Changing a nanobody against an Rrf2 family regulator

The target is an Rrf2 family transcriptional regulator from Deferribacterales.

Target sequence: MAEYITREVDYAIRIVAYLAGKDERIKIDEICKKLYLKRPFVIKIIHKLNKCHILKTYTGKNGGILLAMDVSELSLYDIFQCLGFKTTINICTEKPEHCELNPICNITTFFAGIEKSLVNKLKNAKIKDFIFNDEDLNKM

Starting nanobody, numbered sequentially rather than by an antibody scheme: QVQLVETGGGLVQPGGSLRLSCTASGFTYDFYIMTWYRQAPGKQRELVAVIFTGTGSTNYTDSVRGRFTISRDNTKNMVYLQMNSLKPEDTAVYYCNVNDGDSWGQGTQVTVSS

This is the structural model for those sequences.
Amino acid sequence: MAEYITREVDYAIRIVAYLAGKDERIKIDEICKKLYLKRPFVIKIIHKLNKCHILKTYTGKNGGILLAMDVSELSLYDIFQCLGFKTTINICTEKPEHCELNPICNITTFFAGIEKSLVNKLKNAKIKDFIFNDEDLNKM
Amino acid sequence: QVQLVETGGGLVQPGGSLRLSCTASGFTYDFYIMTWYRQAPGKQRELVAVIFTGTGSTNYTDSVRGRFTISRDNTKNMVYLQMNSLKPEDTAVYYCNVNDGDSWGQGTQVTVSS
Repeated sequence: MAEYITREVDYAIRIVAYLAGKDERIKIDEICKKLYLKRPFVIKIIHKLNKCHILKTYTGKNGGILLAMDVSELSLYDIFQCLGFKTTINICTEKPEHCELNPICNITTFFAGIEKSLVNKLKNAKIKDFIFNDEDLNKM
Repeated sequence: QVQLVETGGGLVQPGGSLRLSCTASGFTYDFYIMTWYRQAPGKQRELVAVIFTGTGSTNYTDSVRGRFTISRDNTKNMVYLQMNSLKPEDTAVYYCNVNDGDSWGQGTQVTVSS
């Protein structure tokens, strides 16, 4: 059984939450070490987050990565959108033209309601509430 | 196919204001990330502002922060860029883009000259 959120989304949330607790530029190697992530995967995710302007990258010897958005404004939903993750649960709500019973289908209406509730929860989930505790990361 | 139409550009004196509009169509997303870019002659296209239309979250490049405001009207599927305190270095063609896609409009020329 596959998990609902992808590994890419899960790790992007972890990277953003880690950077949200920092007041200085962080090297990619530190992110990889602290979060136990493979460097190629981290680079790919940072690239996407930078293109959405959630992160800002700096080159050179004194370079690194910083969170570019306010922790009280940035939501999990913003991260989902940046990564192109669809919040749909049911095929009939995502592709109504493929549902033979669509005009009379109460099942589609039910899942549309659940999907709307999920979206609202993600929009209200601010990064400030997920900042990592450095003591807990160091025990690992 | 994603279609983008930029409007609202023009000639303005330093210190003046302009409001750019972006109409985006040709896609089925209810919410998207809209980015304004600009490109001056001989320079690379650069970020100006971004809005996540689903949440209203915004970000700006440092050179425009405090002077430009990106906003949305989801009922009209329009995104605006209010540009105040314009400087000669803001002179460029301004483009909007949806979800960092490959589709581009014609852009709208902004010229700030005394």

Every structure described here, and every rise, fall or lack of change in binding, is computed rather than measured.

Problem. What does F52K, in the binder's CDR2, do to the starting design?

Solution. Computed binding goes down sharply, and the starting design remains the baseline. Binder F52 rests against target I54, M69 and D78, whereas the lysine variant cannot be placed reliably on the target. Lysine could in principle pair with the aspartate, but it is probably a poor substitute for a ring beside the nonpolar isoleucine and methionine.

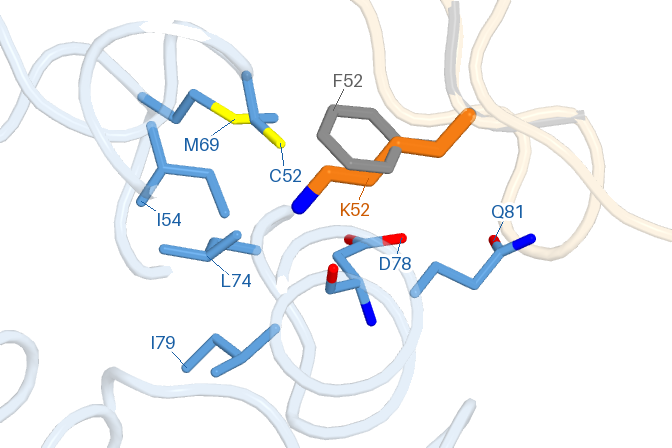
F52K is laid onto the earlier design's pose, with the old side chain gray, the new one orange and target residues including I54, M69 and D78 blue. Throughout, dashed lines are the polar contacts of just the one model drawn; some don't hold up in repeat predictions, and the text doesn't count them.

Problem. How does F31Y, which adds a hydroxyl to a ring in CDR1, compare with the baseline?

Solution. Computed binding is essentially unchanged, and the change is not kept. Both residues hydrogen-bond to target Q81 through their backbone, which needs no particular side chain. Tyrosine also leans on target Y77, but that added contact brings no clear benefit.

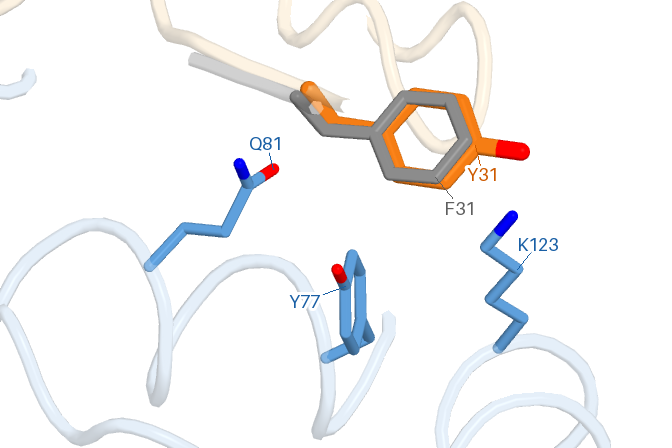
F31Y is shown with target Y77, Q81 and K123.

Problem. N59S shortens a polar side chain in CDR2. What follows?

Solution. Computed binding goes up, making this variant the baseline. Binder N59 hydrogen-bonds to the backbone of target H53 and A68 and touches target M69. Serine preserves all of this while gaining packing and a further hydrogen bond with H53. Elsewhere, binder F31 loses its backbone bond to target Q81, and binder V50 eases away from H53. The compact hydroxyl side chain seems to fit these target loops well enough to outweigh those losses.

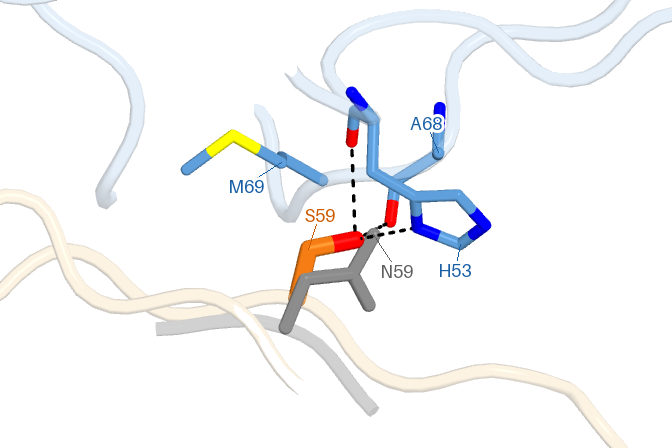
N59S appears beside target H53, A68 and M69.

Problem. With binder S59 in place, what is the effect of D100P in CDR3?

Solution. The change sends computed binding down and is dropped. Binder D100 forms a salt bridge with target K51, while proline makes no lasting contact. Binder Y32 and I33 gain packing against target Q81 and C52, respectively, but binder S59 loses a hydrogen bond to target H53. Losing the charge pair is a likely cause, though proline may also reshape the loop.

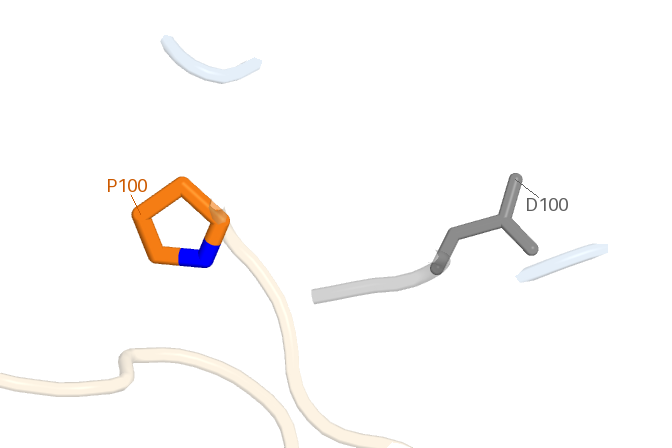
D100P is shown with the old binder laid onto the new pose and no target residue near enough to draw.

Problem. What happens when S57N exchanges a hydroxyl for an amide in CDR2?

Solution. Computed binding rises, and the baseline now carries S57N/N59S. Like serine, asparagine lies against target E73 and hydrogen-bonds to its backbone and to target D78. It also packs against target M69 and D78, suggesting that the longer side chain fills more space while preserving the polar pairings. Binder F31 and D100 gain packing with target Y77 and K51, respectively, although binder T58 gives up a backbone hydrogen bond to E73.

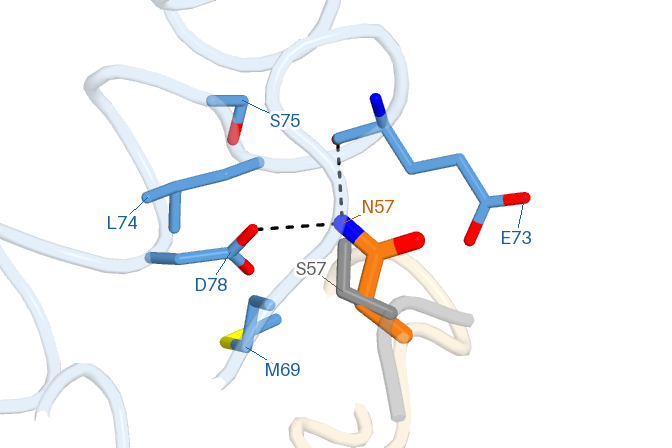
S57N is drawn among target residues including M69, E73 and D78.

Problem. S59N restores the binder's original residue at this CDR2 position. How does it fare alongside N57?

Solution. Computed binding goes down, so serine stays. Asparagine still bonds to the backbone of target H53 and A68 and touches H53, but it lacks serine's additional bond to H53 and its contact with target M69. Binder N57 also stops packing against target D78. Serine is thus preferred in both backgrounds, plausibly for its closer fit to the histidine.

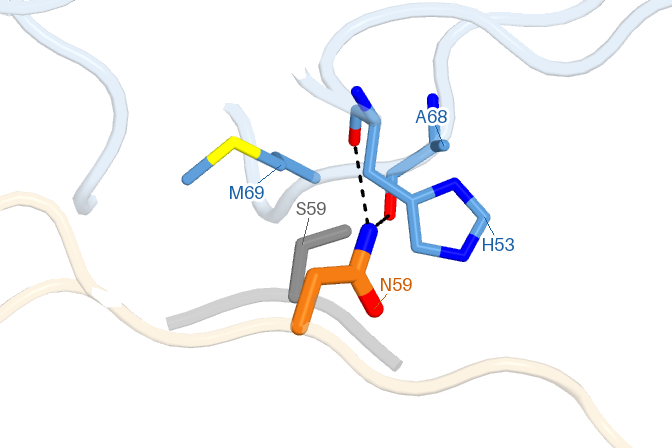
S59N is shown next to target H53, A68 and M69.

Problem. What comes of placing a positive charge in CDR2 with N57K?

Solution. There is a large drop in computed binding, and the baseline stands. Binder N57 hydrogen-bonds to target D78 and the backbone of target E73, while the lysine variant has no dependable pose. Acidic neighbors might seem to invite a positive charge, but the site appears to need short hydrogen-bonding groups more than an opposite charge.

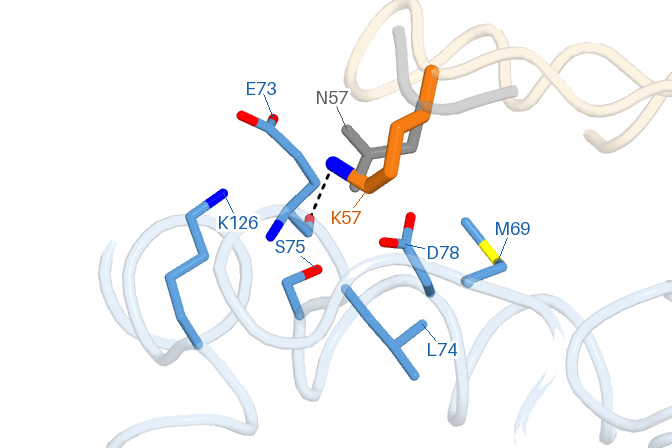
N57K appears with nearby target residues including M69, E73, D78 and K126.

Problem. T55Y brings an aromatic side chain into CDR2. Which way does computed binding move?

Solution. It goes far down, and threonine is retained. Binder T55 nestles against target Y77, D78 and K123, all in helices, and hydrogen-bonds to D78. No trustworthy arrangement emerges with tyrosine. Its ring is probably too bulky for this spot, and its hydroxyl sits much farther from the backbone than threonine's.

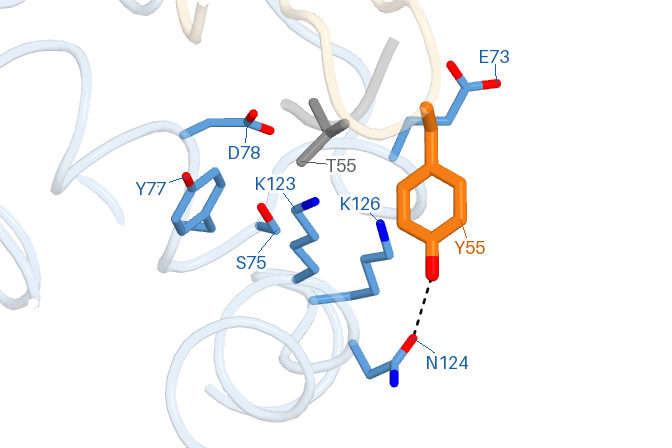
T55Y is drawn with target residues including Y77, D78 and K123.

Problem. How does the binder respond to N57L, a nonpolar replacement of similar size in CDR2?

Solution. Computed binding goes down, and the variant is set aside. Leucine contacts target M69, E73, L74 and D78, but cannot make asparagine's hydrogen bonds. Binder S59 also loses its bonds to target H53, and binder F31 leaves target Y77, although binder V50 regains contact with H53. Filling the space apparently does not make up for leaving polar partners unpaired.

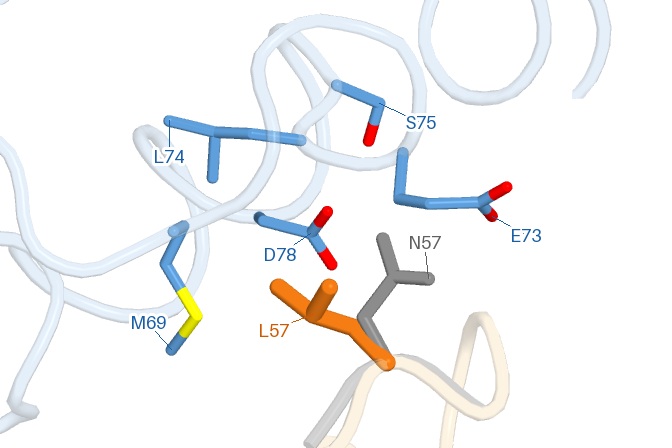
N57L is shown among target M69, E73, L74, S75 and D78.

Problem. What does N57P do at the same binder position?

Solution. Computed binding falls steeply, leaving the baseline as it is. Proline still touches target M69, E73 and D78, but without asparagine's hydrogen bonds. Other contacts also disappear: binder I33 with target C82, binder G54 with target K123, and binder T55 with target Y77. Binder V50 gains packing with target H53, and binder Y60 a backbone bond to target K56. Proline's constrained backbone may shift the loop, which would explain why it costs more than leucine.

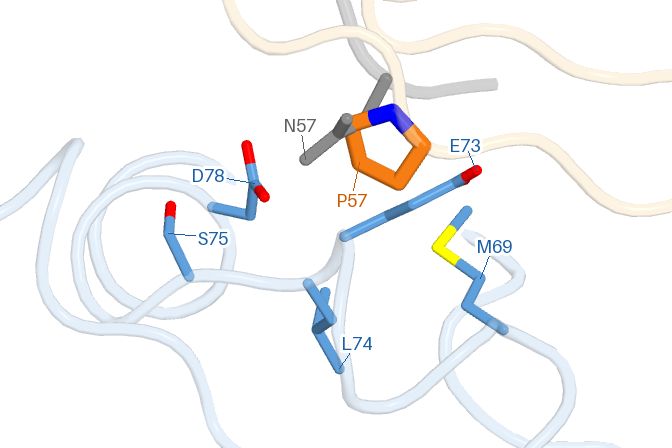
N57P appears beside target residues including M69, E73 and D78.

Problem. V50R puts a long, charged side chain in place of a small one in CDR2. What is the result?

Solution. Computed binding goes down by a wide margin, so valine stays. In the baseline, binder V50 only grazes target C52 and H53, yet the arginine variant finds no convincing placement. Losing such light contacts hardly explains the result; more likely, there is no room for arginine or no partner for its charge.

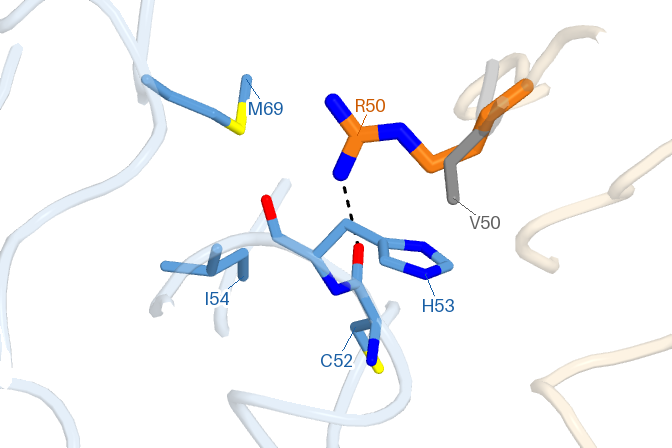
V50R is drawn with target C52, H53, I54 and M69.

Problem. How does N57R, which gives CDR2 a guanidinium group, compare with the baseline?

Solution. This variant takes computed binding far down and is discarded. Asparagine's bonds to target E73 and D78 give way to a complex too uncertain to interpret. Arginine is a capable hydrogen-bond donor, so its length or charge, both features it shares with lysine, is the likelier difficulty.

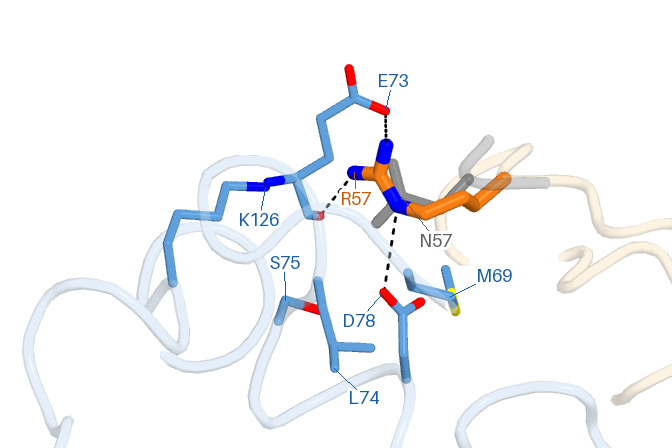
N57R is shown near target residues including M69, E73, D78 and K126.

Problem. What happens when F52W enlarges an aromatic side chain in CDR2?

Solution. A steep fall in computed binding follows, and phenylalanine is kept. In this baseline, binder F52 sits against target C52, I54, M69 and D78. With tryptophan, the binder's position becomes unreliable. Aromatic character alone is not enough, perhaps because the larger ring overfills the space.

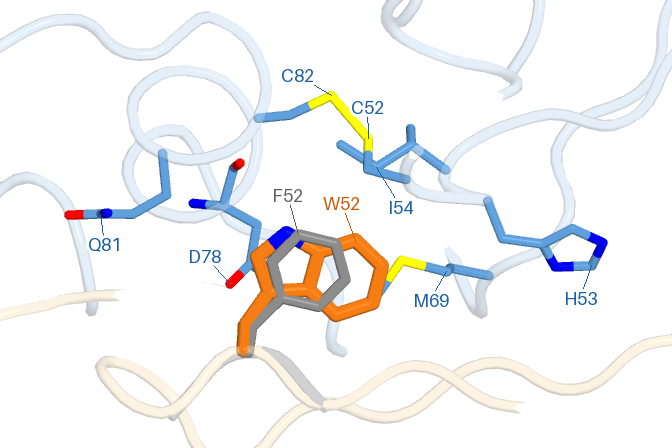
F52W is laid onto the earlier design's pose among target residues including C52, I54, M69 and D78.

Problem. And what of F52L, a smaller hydrophobic side chain at that binder position?

Solution. Computed binding again goes down sharply, so the baseline holds. The leucine variant yields no credible pose to replace phenylalanine's fit against target C52, I54, M69 and D78. Taken with lysine and tryptophan, this suggests that the patch selects for the size and flat shape of a phenyl ring as well as for nonpolar character.

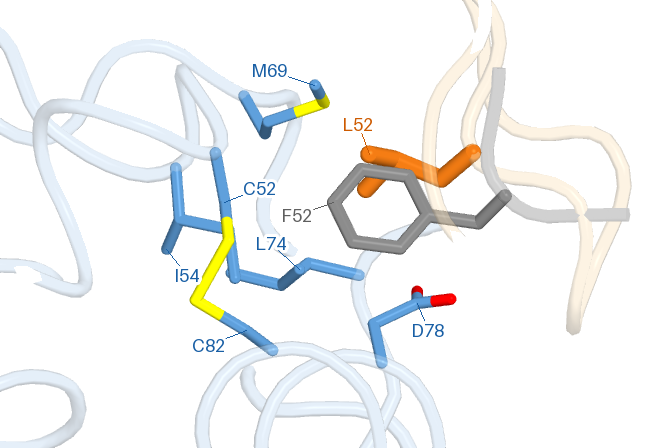
F52L appears with target residues including C52, I54, M69 and D78.

Problem. F31D trades a ring in CDR1 for a short acidic side chain. What does it do?

Solution. Computed binding goes up, and the change is kept. In the baseline, binder F31 lies against target Y77 and K123. Aspartate stays in contact with Y77, hydrogen-bonds to it and forms a salt bridge with K123, although binder N57 loses its packing against target D78. A carboxylate probably complements the tyrosine hydroxyl and lysine charge better than either aromatic residue tried here.

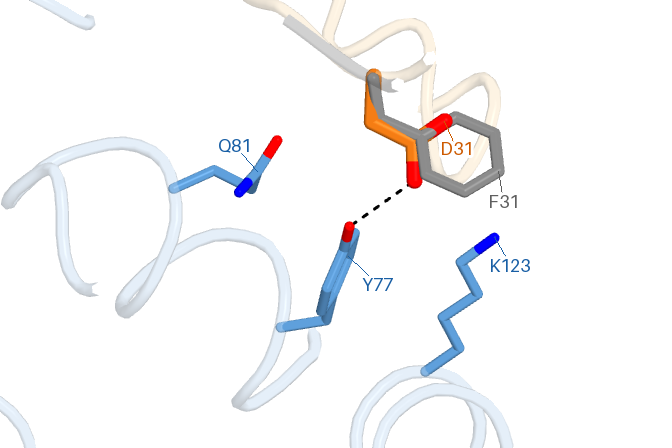
F31D is shown beside target Y77, Q81 and K123.

The best design overall carries F31D/S57N/N59S. Its computed binding is far above that of the starting nanobody, and its interface is predicted with confidence.

Final sequence: QVQLVETGGGLVQPGGSLRLSCTASGFTYDDYIMTWYRQAPGKQRELVAVIFTGTGNTSYTDSVRGRFTISRDNTKNMVYLQMNSLKPEDTAVYYCNVNDGDSWGQGTQVTVSS

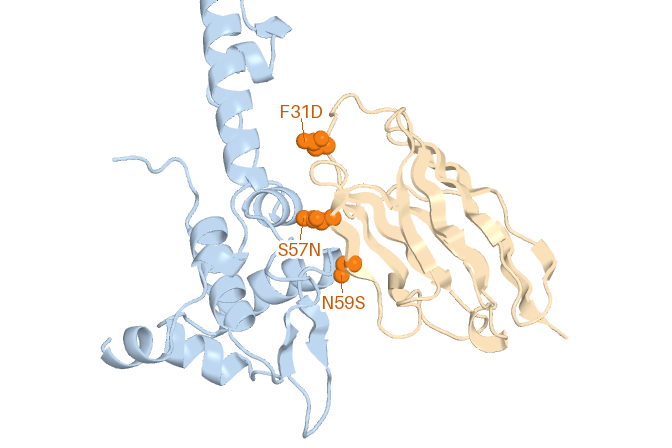
The whole final complex has the target in pale blue and the binder in pale orange, with the side chains changed by F31D/S57N/N59S as orange spheres.

Against this target, the predictions favor an interface centered on a closely fitting CDR2. They favor phenylalanine at binder position 52, against target C52, I54 and M69, with compact hydrogen-bonding side chains nearby. Binder T55 pairs with target D78, binder N57 with target D78 and the E73 backbone, and binder S59 with target H53 and the A68 backbone.

Around that center, the predictions favor acidic side chains facing lysines: binder D31 with target K123, and binder D100 with target K51. Binder I33, L47, G54 and D62 also contact the target, but no variant tests their importance.

The predictions argue against resizing or charging the side chain at binder position 52, and against arginine at 50, tyrosine at 55, asparagine at 59 and proline at 100. At binder position 57, they favor keeping the hydrogen bonds and avoiding leucine, proline and long positive side chains, however acidic the neighboring target surface looks.